The target is a SpoVT-AbrB domain-containing protein from Fictibacillus.

Target sequence: MKIEINKKYCNEKGYFYLPAVWREEFSLQSGQAVQFLVDGENIMISKNQNKPKKRIIGKRGMLTIPHHIRMKLNHKLYRIFILQMEEKILLTPIL

Starting nanobody, numbered sequentially along the chain: EVQLVESGGGVVQPGGSLRLSCVASRIDVSLLFIAWYRQTPGNQRDWLATIYPDDSANYADSVKGRFTVSRDNAKNTVYLQMNSLRPEDTALYYCRDFVRNYWGQGTLVTVSS

Co-folded model of the target and the binder:
Amino acid sequence: MKIEINKKYCNEKGYFYLPAVWREEFSLQSGQAVQFLVDGENIMISKNQNKPKKRIIGKRGMLTIPHHIRMKLNHKLYRIFILQMEEKILLTPIL
Amino acid sequence: EVQLVESGGGVVQPGGSLRLSCVASRIDVSLLFIAWYRQTPGNQRDWLATIYPDDSANYADSVKGRFTVSRDNAKNTVYLQMNSLRPEDTALYYCRDFVRNYWGQGTLVTVSS
Repeated sequence: MKIEINKKYCNEKGYFYLPAVWREEFSLQSGQAVQFLVDGENIMISKNQNKPKKRIIGKRGMLTIPHHIRMKLNHKLYRIFILQMEEKILLTPIL
Repeated sequence: EVQLVESGGGVVQPGGSLRLSCVASRIDVSLLFIAWYRQTPGNQRDWLATIYPDDSANYADSVKGRFTVSRDNAKNTVYLQMNSLRPEDTALYYCRDFVRNYWGQGTLVTVSS
């Protein structure tokens, strides 16, 4: 099941907040590490299980997009999808 | 499990056109995020285009204006229409469900002068 969140990711700001319900569902509390996979202009975010953390979830579920990814993105606004079965967050550009 | 099968590759002259097909099975294509890639020997796969469930599409600069991606839900198929083909478009072309990381086997396109 995939669910689009009402809020958008703005690449000029470089972060967004993951709602508490999804942080609880995916066990992504503050301090938990995530990994980023980029494909075209799509960004897949998932729990980082195997590596020392470089990106952690901040207060109130803040997720900051790494600078090297932000610099490769050509759009200002991104839709945020919750991929419930995959336990992933997907950002796709608003075209 | 989702399965994807590409077809429609072949040999075409420069300036010609081809339409590639990506047929999905075991899931409605209307639910998928499908991307097209191509690969030449010795190189990484290059992203070309993505079609989203709402039929919007995003394109790499190298193909924008020449390639068009579309979806036919009745045939459970995504298409890549390739126009104004050039010799540098010669490659193995793949479709991918990038959410589930399933790839097709690829279909070969050769543009020969």

All structures and binding outcomes here are computed predictions, not measurements.

The first mutant makes three changes in the binder's CDR2: Tyr52Phe, Asp54Glu and Ala57Gly. Tyr52 hydrogen-bonds to target Asn42 and rests on Thr92, Asp54 forms a salt bridge with target Arg79, and Ala57 grazes target Leu95. Predicted association is disfavored relative to the starting design, which is kept. No reliable pose emerges, so the new contacts are unknown. Losing the tyrosine hydroxyl may hurt, as may lengthening the acid.

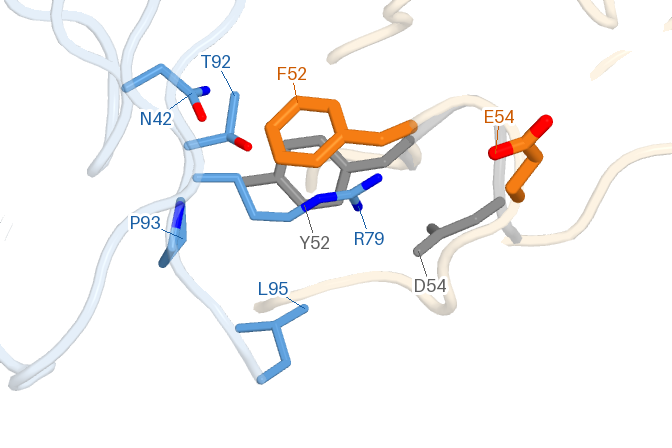
Tyr52Phe and Asp54Glu laid onto the earlier pose, with old side chains gray, new ones orange, and target residues, including Asn42 and Arg79, blue. Throughout, dashed lines are the polar contacts of just the one model drawn; the discussion ignores those that don't recur across predictions.

Ile34Met changes a CDR1 residue that has no steady contact with the target. The predicted verdict is an equivalent binder, and the change is not kept. Methionine makes no lasting contact either, which probably explains the tie, although binder Pro53 loses touch with target Lys2.

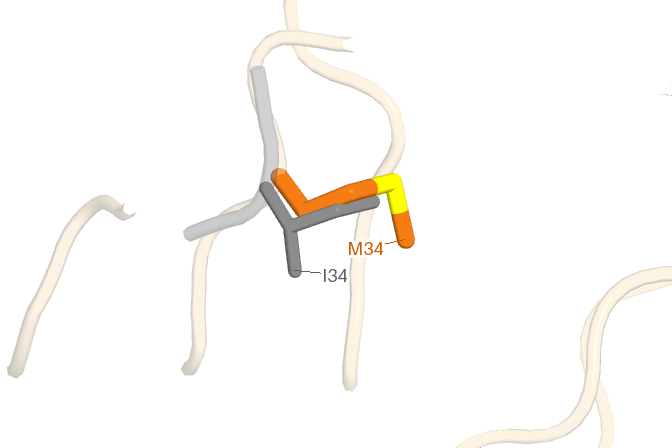
Ile34Met, with no target residue near enough to draw.

Next come Leu31Arg, Asn58Tyr and Arg100Lys. Leu31 (CDR1) has no regular partner, Asn58 (CDR2) lies against target Leu95, and Arg100 (CDR3) pairs with target Glu86. Bottom line: far poorer predicted binding. There is no dependable pose to inspect, and the loss cannot be pinned on any one change.

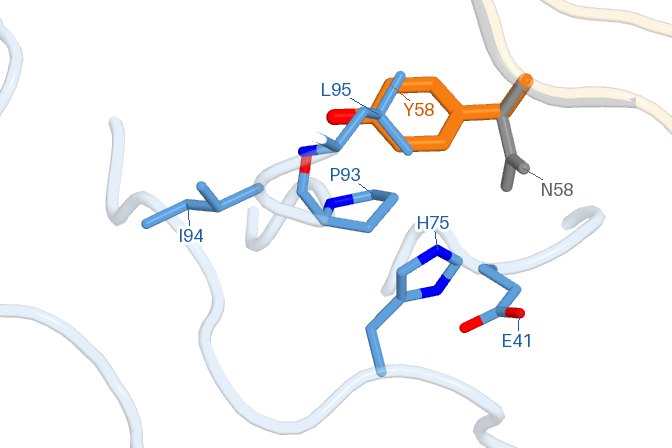
Asn58Tyr laid onto the earlier pose, near target Glu41, His75 and Leu95.

Tyr52Phe returns with Arg96Asn and Arg100Asn. The tyrosine bonds to target Asn42, while the CDR3 arginines form salt bridges with target Asp39 and Glu86, respectively. As for the consequences, modelled binding worsens sharply. The complex is poorly defined, plausibly in part because a short, neutral asparagine cannot replace the charge facing Asp39.

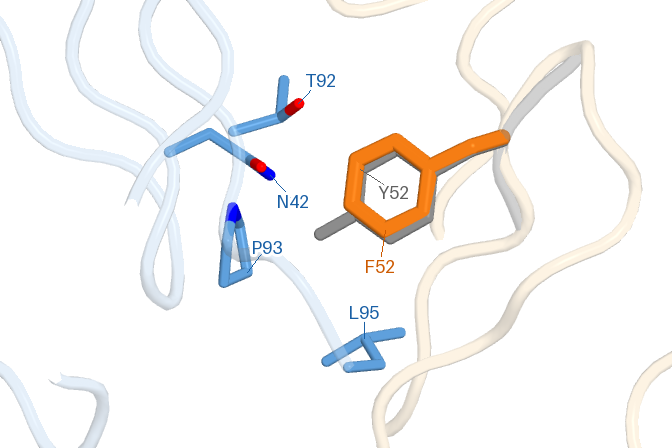
Tyr52Phe laid onto the earlier pose, near target Asn42 and Thr92.

Phe33Leu replaces a CDR1 ring that sits against target Lys2, Phe81 and Leu90. Association is predicted to be less favorable than for the starting design. Leucine yields no trustworthy pose, which suggests that this patch needs the broad, flat ring as well as hydrophobicity.

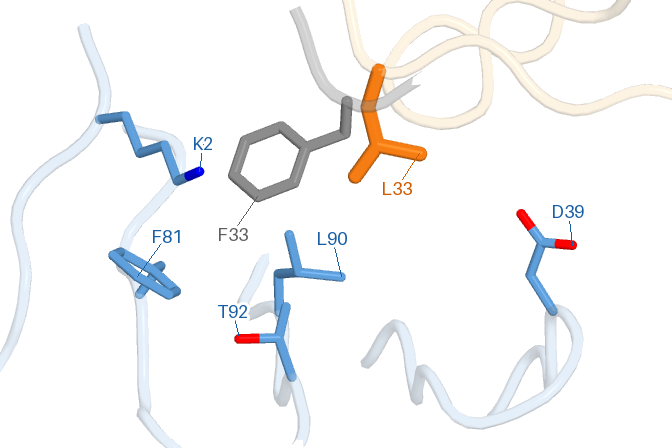
Phe33Leu beside target Lys2, Phe81 and Leu90.

The next mutant combines Asp28Gly and Leu32Asp in CDR1 with Phe98Ile in CDR3. Of the old residues, only Phe98 engages the target steadily, at Asn42 and Leu90. The predicted verdict is a greatly improved binder, and this becomes the best design so far.

Asp32 now lies against target Lys2 and forms a salt bridge with it. Gly28 has no steady partner, Ile98 only brushes target Asn42, Met44 and Leu90, and binder Arg100 loses its bridge to Glu86. The new charge pair is an appealing explanation, but the three changes share the credit.

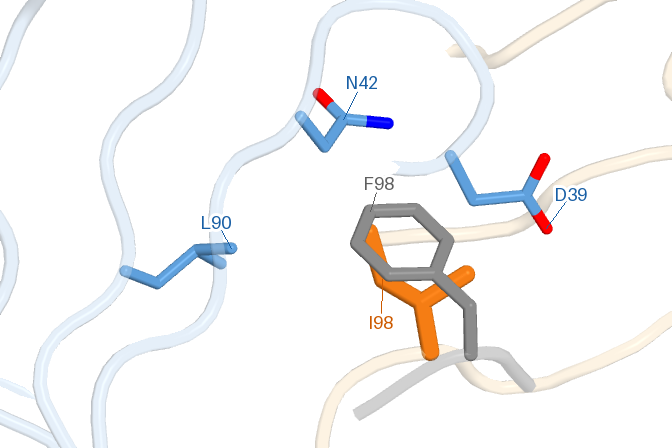
Phe98Ile beside target Asp39, Asn42 and Leu90.

On that background, Val99Leu enlarges a CDR3 residue nestled against target Leu83 and the helix residue Glu86. The upshot is much poorer predicted binding. No convincing pose forms, perhaps because the site is too snug for a longer side chain.

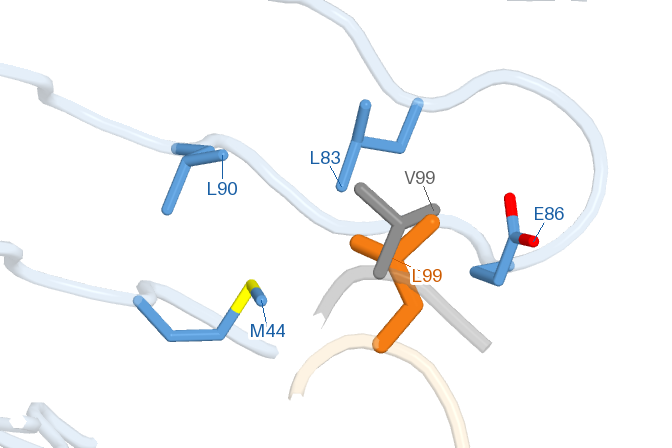
Val99Leu beside target Met44, Leu83 and Glu86.

Phe33Val and Arg96Asn alter the ring covering target Lys2, Phe81, Leu90 and Thr92, and the arginine paired with target Asp39. Here computed binding falls steeply. The placement is uncertain, but lost packing area and a lost charge could each contribute.

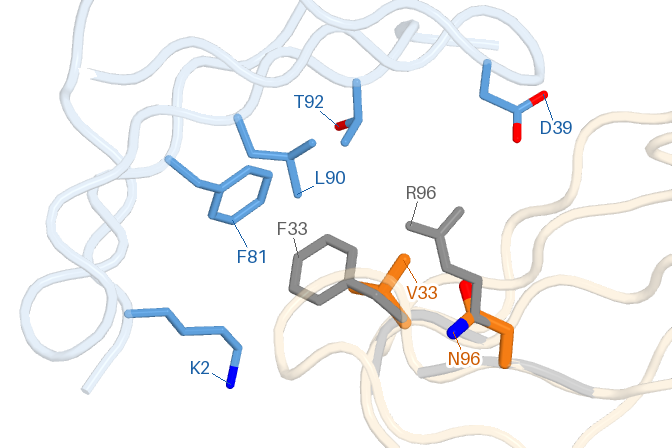
Phe33Val and Arg96Asn laid onto the earlier pose, near target Asp39, Phe81 and Leu90.

Phe33Tyr, Tyr52Val and Ser56Tyr come together. Phe33 covers the target's Phe81 patch, Tyr52 touches target Asn42, Thr92, Pro93 and Leu95, and Ser56 (CDR2) skims target Arg79 and Leu95. Predicted association is strongly disfavored relative to the best design so far.

The nanobody docks differently. Tyr33 meets target Val21 and hydrogen-bonds to Trp22, Tyr56 bonds to target Glu4 and lies along Ile5 and Asn6, and Val52 hardly touches that same stretch. These new contacts apparently do not make up for leaving the original site.

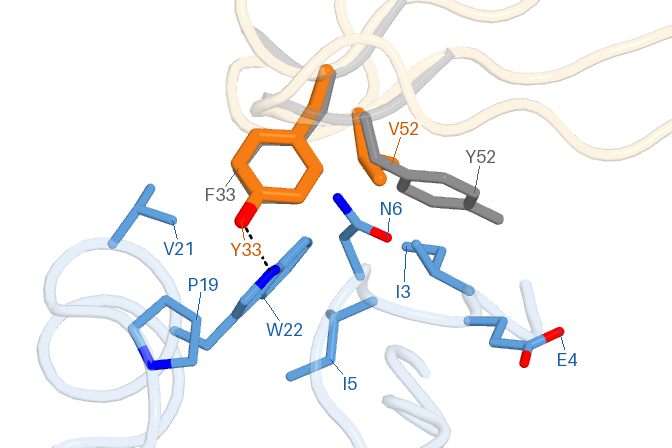
Phe33Tyr and Tyr52Val, with the old binder laid onto the new pose, near target Glu4, Val21 and Trp22.

Another mutant carries Tyr52Phe, Asn58Tyr and Ile98Leu. Beforehand, Tyr52 bonds to target Asn42, Asn58 leans on target Leu95, and Ile98 lightly touches target Asn42, Met44 and Leu90. The computed verdict is a badly impaired binder. Without a settled pose the cause stays open, though the missing hydroxyl and the bulk at 58 are both repeat suspects.

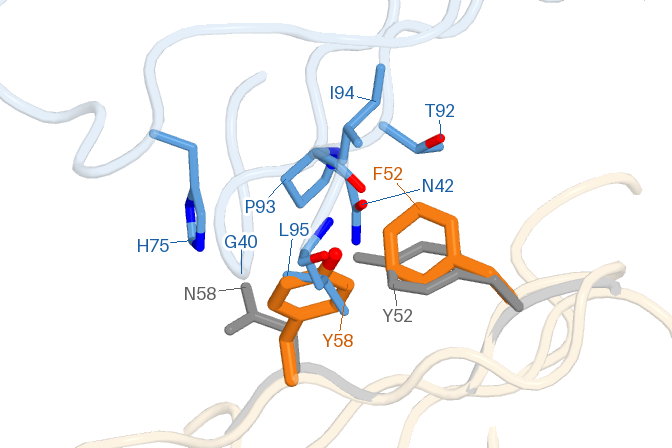
Tyr52Phe and Asn58Tyr laid onto the earlier pose, near target Asn42, Thr92 and Leu95.

Asp32Ser and Ala57Phe change the partner of target Lys2 and an alanine just reaching target Leu95. Bottom line: binding is expected to be far poorer. No clear pose results. Serine cannot form the salt bridge, but crowding by phenylalanine might also be responsible.

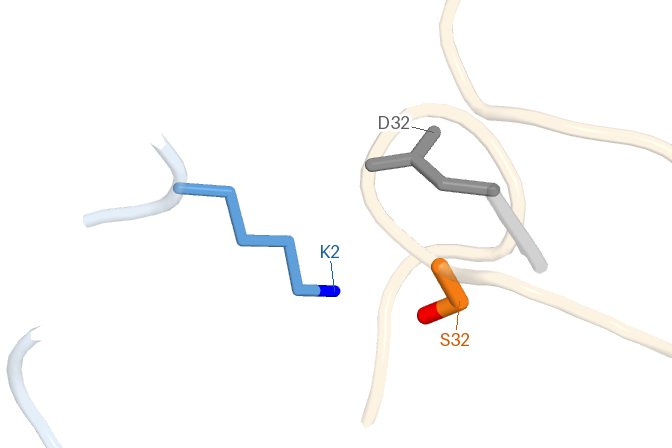
Asp32Ser beside target Lys2.

With Asp32Lys, Tyr52Trp and Ser56Thr, the contacts in play include the bridge to target Lys2, the hydrogen bond to target Asn42, and a light touch on target Arg79 and Leu95. In the prediction, binding worsens greatly. The model offers no firm pose. Lysine facing lysine should be repulsive, and tryptophan may not fit where tyrosine does.

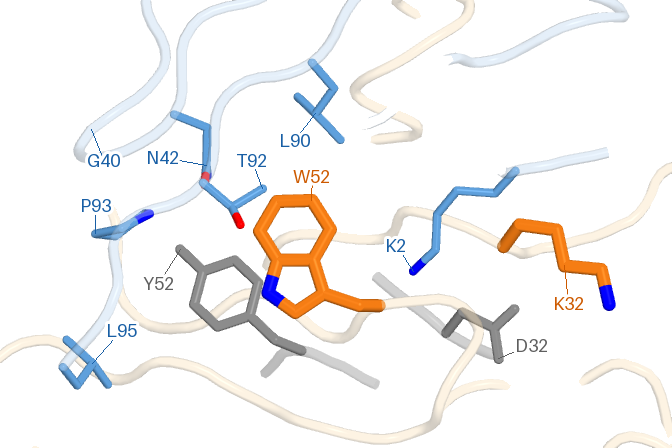
Tyr52Trp and Asp32Lys near target Lys2, Asn42 and Thr92.

Val99Ile adds one carbon to the side chain resting on target Leu83 and Glu86. For this binder, modelled association is far less favorable than for the best design so far. Isoleucine keeps both partners, and framework Trp47 gains target Glu41. However, binder Phe33, Tyr37 and Tyr52 lose their packing against target Thr92, Asp39 and Pro93, respectively. Together with Val99Leu, this suggests that extra bulk here disturbs how the whole nanobody seats.

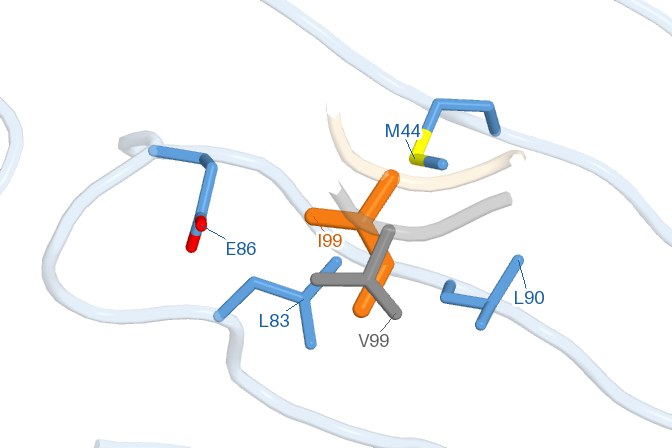
Val99Ile beside target Met44, Leu83 and Glu86.

Pro53Arg changes a CDR2 residue lying against target Lys2. The predicted verdict is a severely impaired binder. Arginine scarcely contacts Lys2, which binder Val99 now touches, and framework Tyr37 loses its packing with target Asp39. Charge repulsion and the loss of proline's hold on the loop shape are both plausible causes.

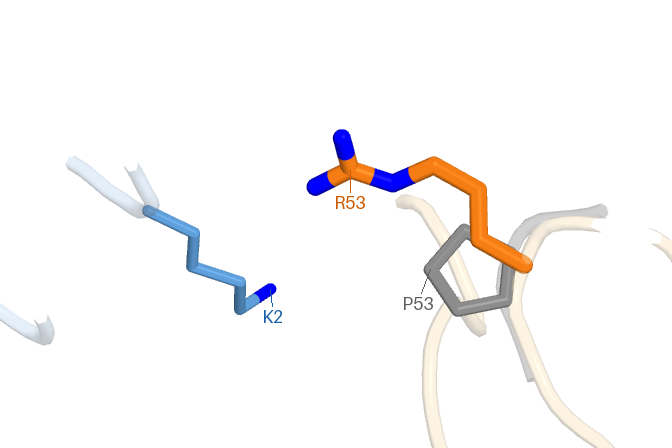
Pro53Arg beside target Lys2.

Arg100Leu replaces an arginine that by now only grazes target Glu86. The upshot is improved predicted binding, and the change is carried forward. Leucine settles against Glu86 and binder Val99 reaches target Lys2, while Asp32 stops packing against that lysine but keeps the salt bridge. Nonpolar contact, probably with the glutamate's carbon atoms, seems worth more than a long, charged side chain that is hardly engaged.

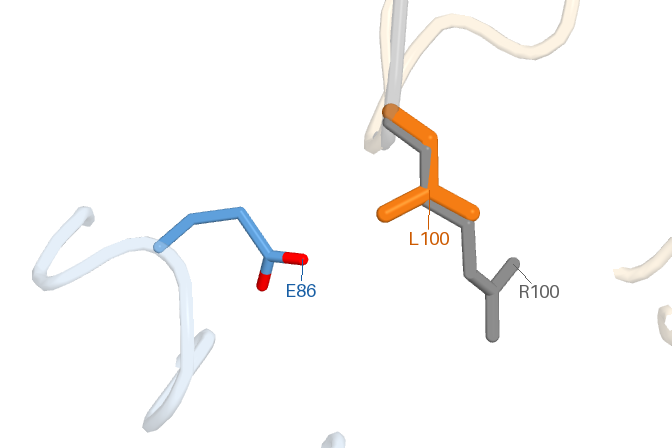
Arg100Leu beside target Glu86.

Ile34Met is now paired with Arg96Lys. Ile34 still has no steady partner, and Arg96 bridges to target Asp39. In this case computed binding improves, and both changes join the best design so far.

Lys96 keeps the bridge, and Met34 stays out of steady contact. Binder Asp32 regains its packing on Lys2, and target Glu41 picks up contact with Trp47 and a hydrogen bond from Asn58, while binder Tyr37 and Tyr52 give up some packing. Since Ile34Met alone is neutral, lysine is the likelier contributor, though that comparison uses an earlier background.

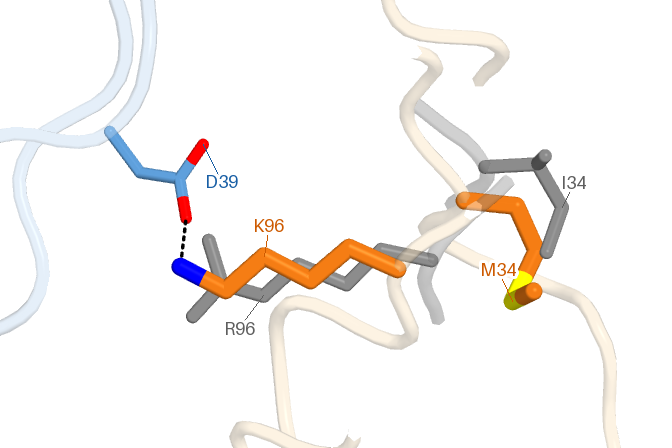
Arg96Lys and Ile34Met, with target Asp39.

Tyr52Phe, Asp54Asn and Ile98Phe follow. Tyr52 bonds to target Asn42, Asp54 pairs with target Arg79, and Ile98 now sits against target Asp39, Asn42 and Leu90. Predicted association is heavily disfavored relative to the best design so far. No credible pose is found. Removing a hydroxyl and a charge could explain it, but the larger residue at 98 may matter too.

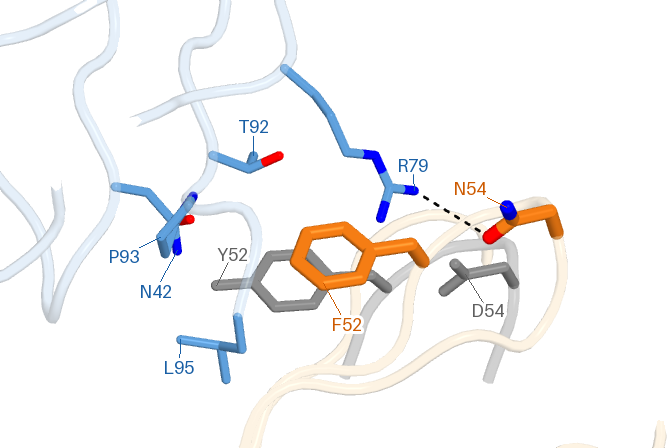
Tyr52Phe and Asp54Asn near target Asn42 and Arg79.

Pro53Ile comes with two reversions, Lys96Arg and Ile98Phe. Pro53 contacts target Lys2, Lys96 pairs with target Asp39, and Ile98 meets target Asp39, Asn42 and Leu90. The modelled verdict is a much weaker binder. All three positions keep their partners, Ile53 adds target Phe81, and Val99 adds target Met44. Binder Phe33 loses Thr92 and Asn58 loses its bond to Glu41, but the contacts do not readily explain so large a drop.

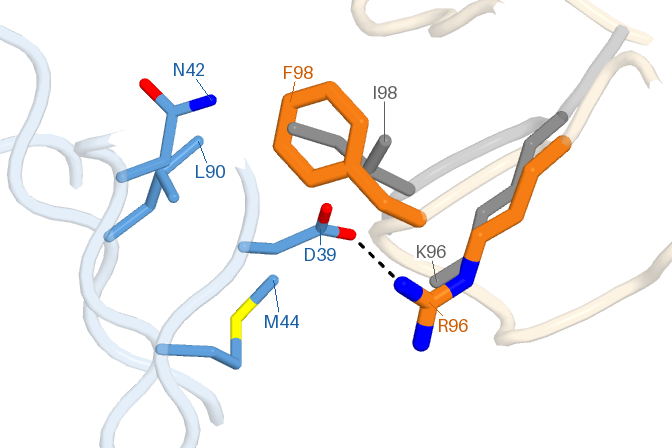
Ile98Phe and Lys96Arg beside target Asp39, Asn42 and Leu90.

The best design overall carries Asp28Gly, Leu32Asp, Ile34Met, Arg96Lys, Phe98Ile and Arg100Leu. It has a confidently modelled interface and is predicted to bind far better than the start.

Final sequence: EVQLVESGGGVVQPGGSLRLSCVASRIGVSLDFMAWYRQTPGNQRDWLATIYPDDSANYADSVKGRFTVSRDNAKNTVYLQMNSLRPEDTALYYCKDIVLNYWGQGTLVTVSS

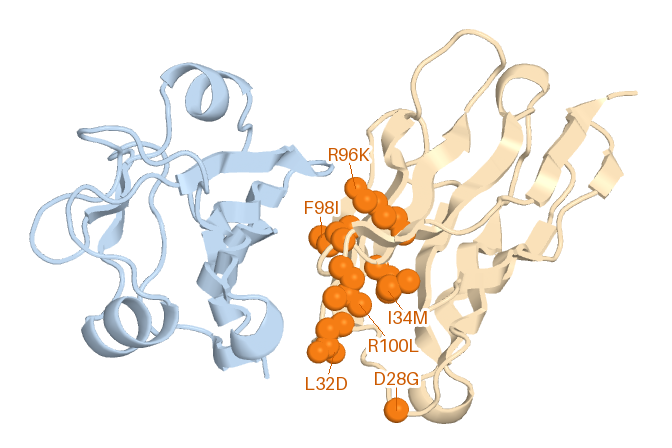
The final complex, with the target pale blue, the binder pale orange, and side chains that differ from the start as orange spheres.

The predictions favor a binder that combines matched charges with closely fitted nonpolar side chains. Asp32 and Asp54 face target Lys2 and Arg79, and a positive residue at 96, probably best as lysine, faces target Asp39. Phe33 covers target Phe81 and Leu90, while Pro53 rests against Lys2. In CDR3, the favored set is Ile98 against target Leu90, Leu100 against Glu86, and Val99 against Leu83 with a backbone hydrogen bond to Lys88. Binder Tyr37, Tyr52 and Asn58 add hydrogen bonds to target Asp39, Asn42 and Glu41, respectively.

The single changes argue against leucine at binder position 33, arginine at 53 and even slightly more bulk at 99. Every mutant that replaces Asp32, Tyr52 or Asp54, or removes the charge at 96, is also predicted to bind worse. Those changes always come with others, so their individual costs are less certain.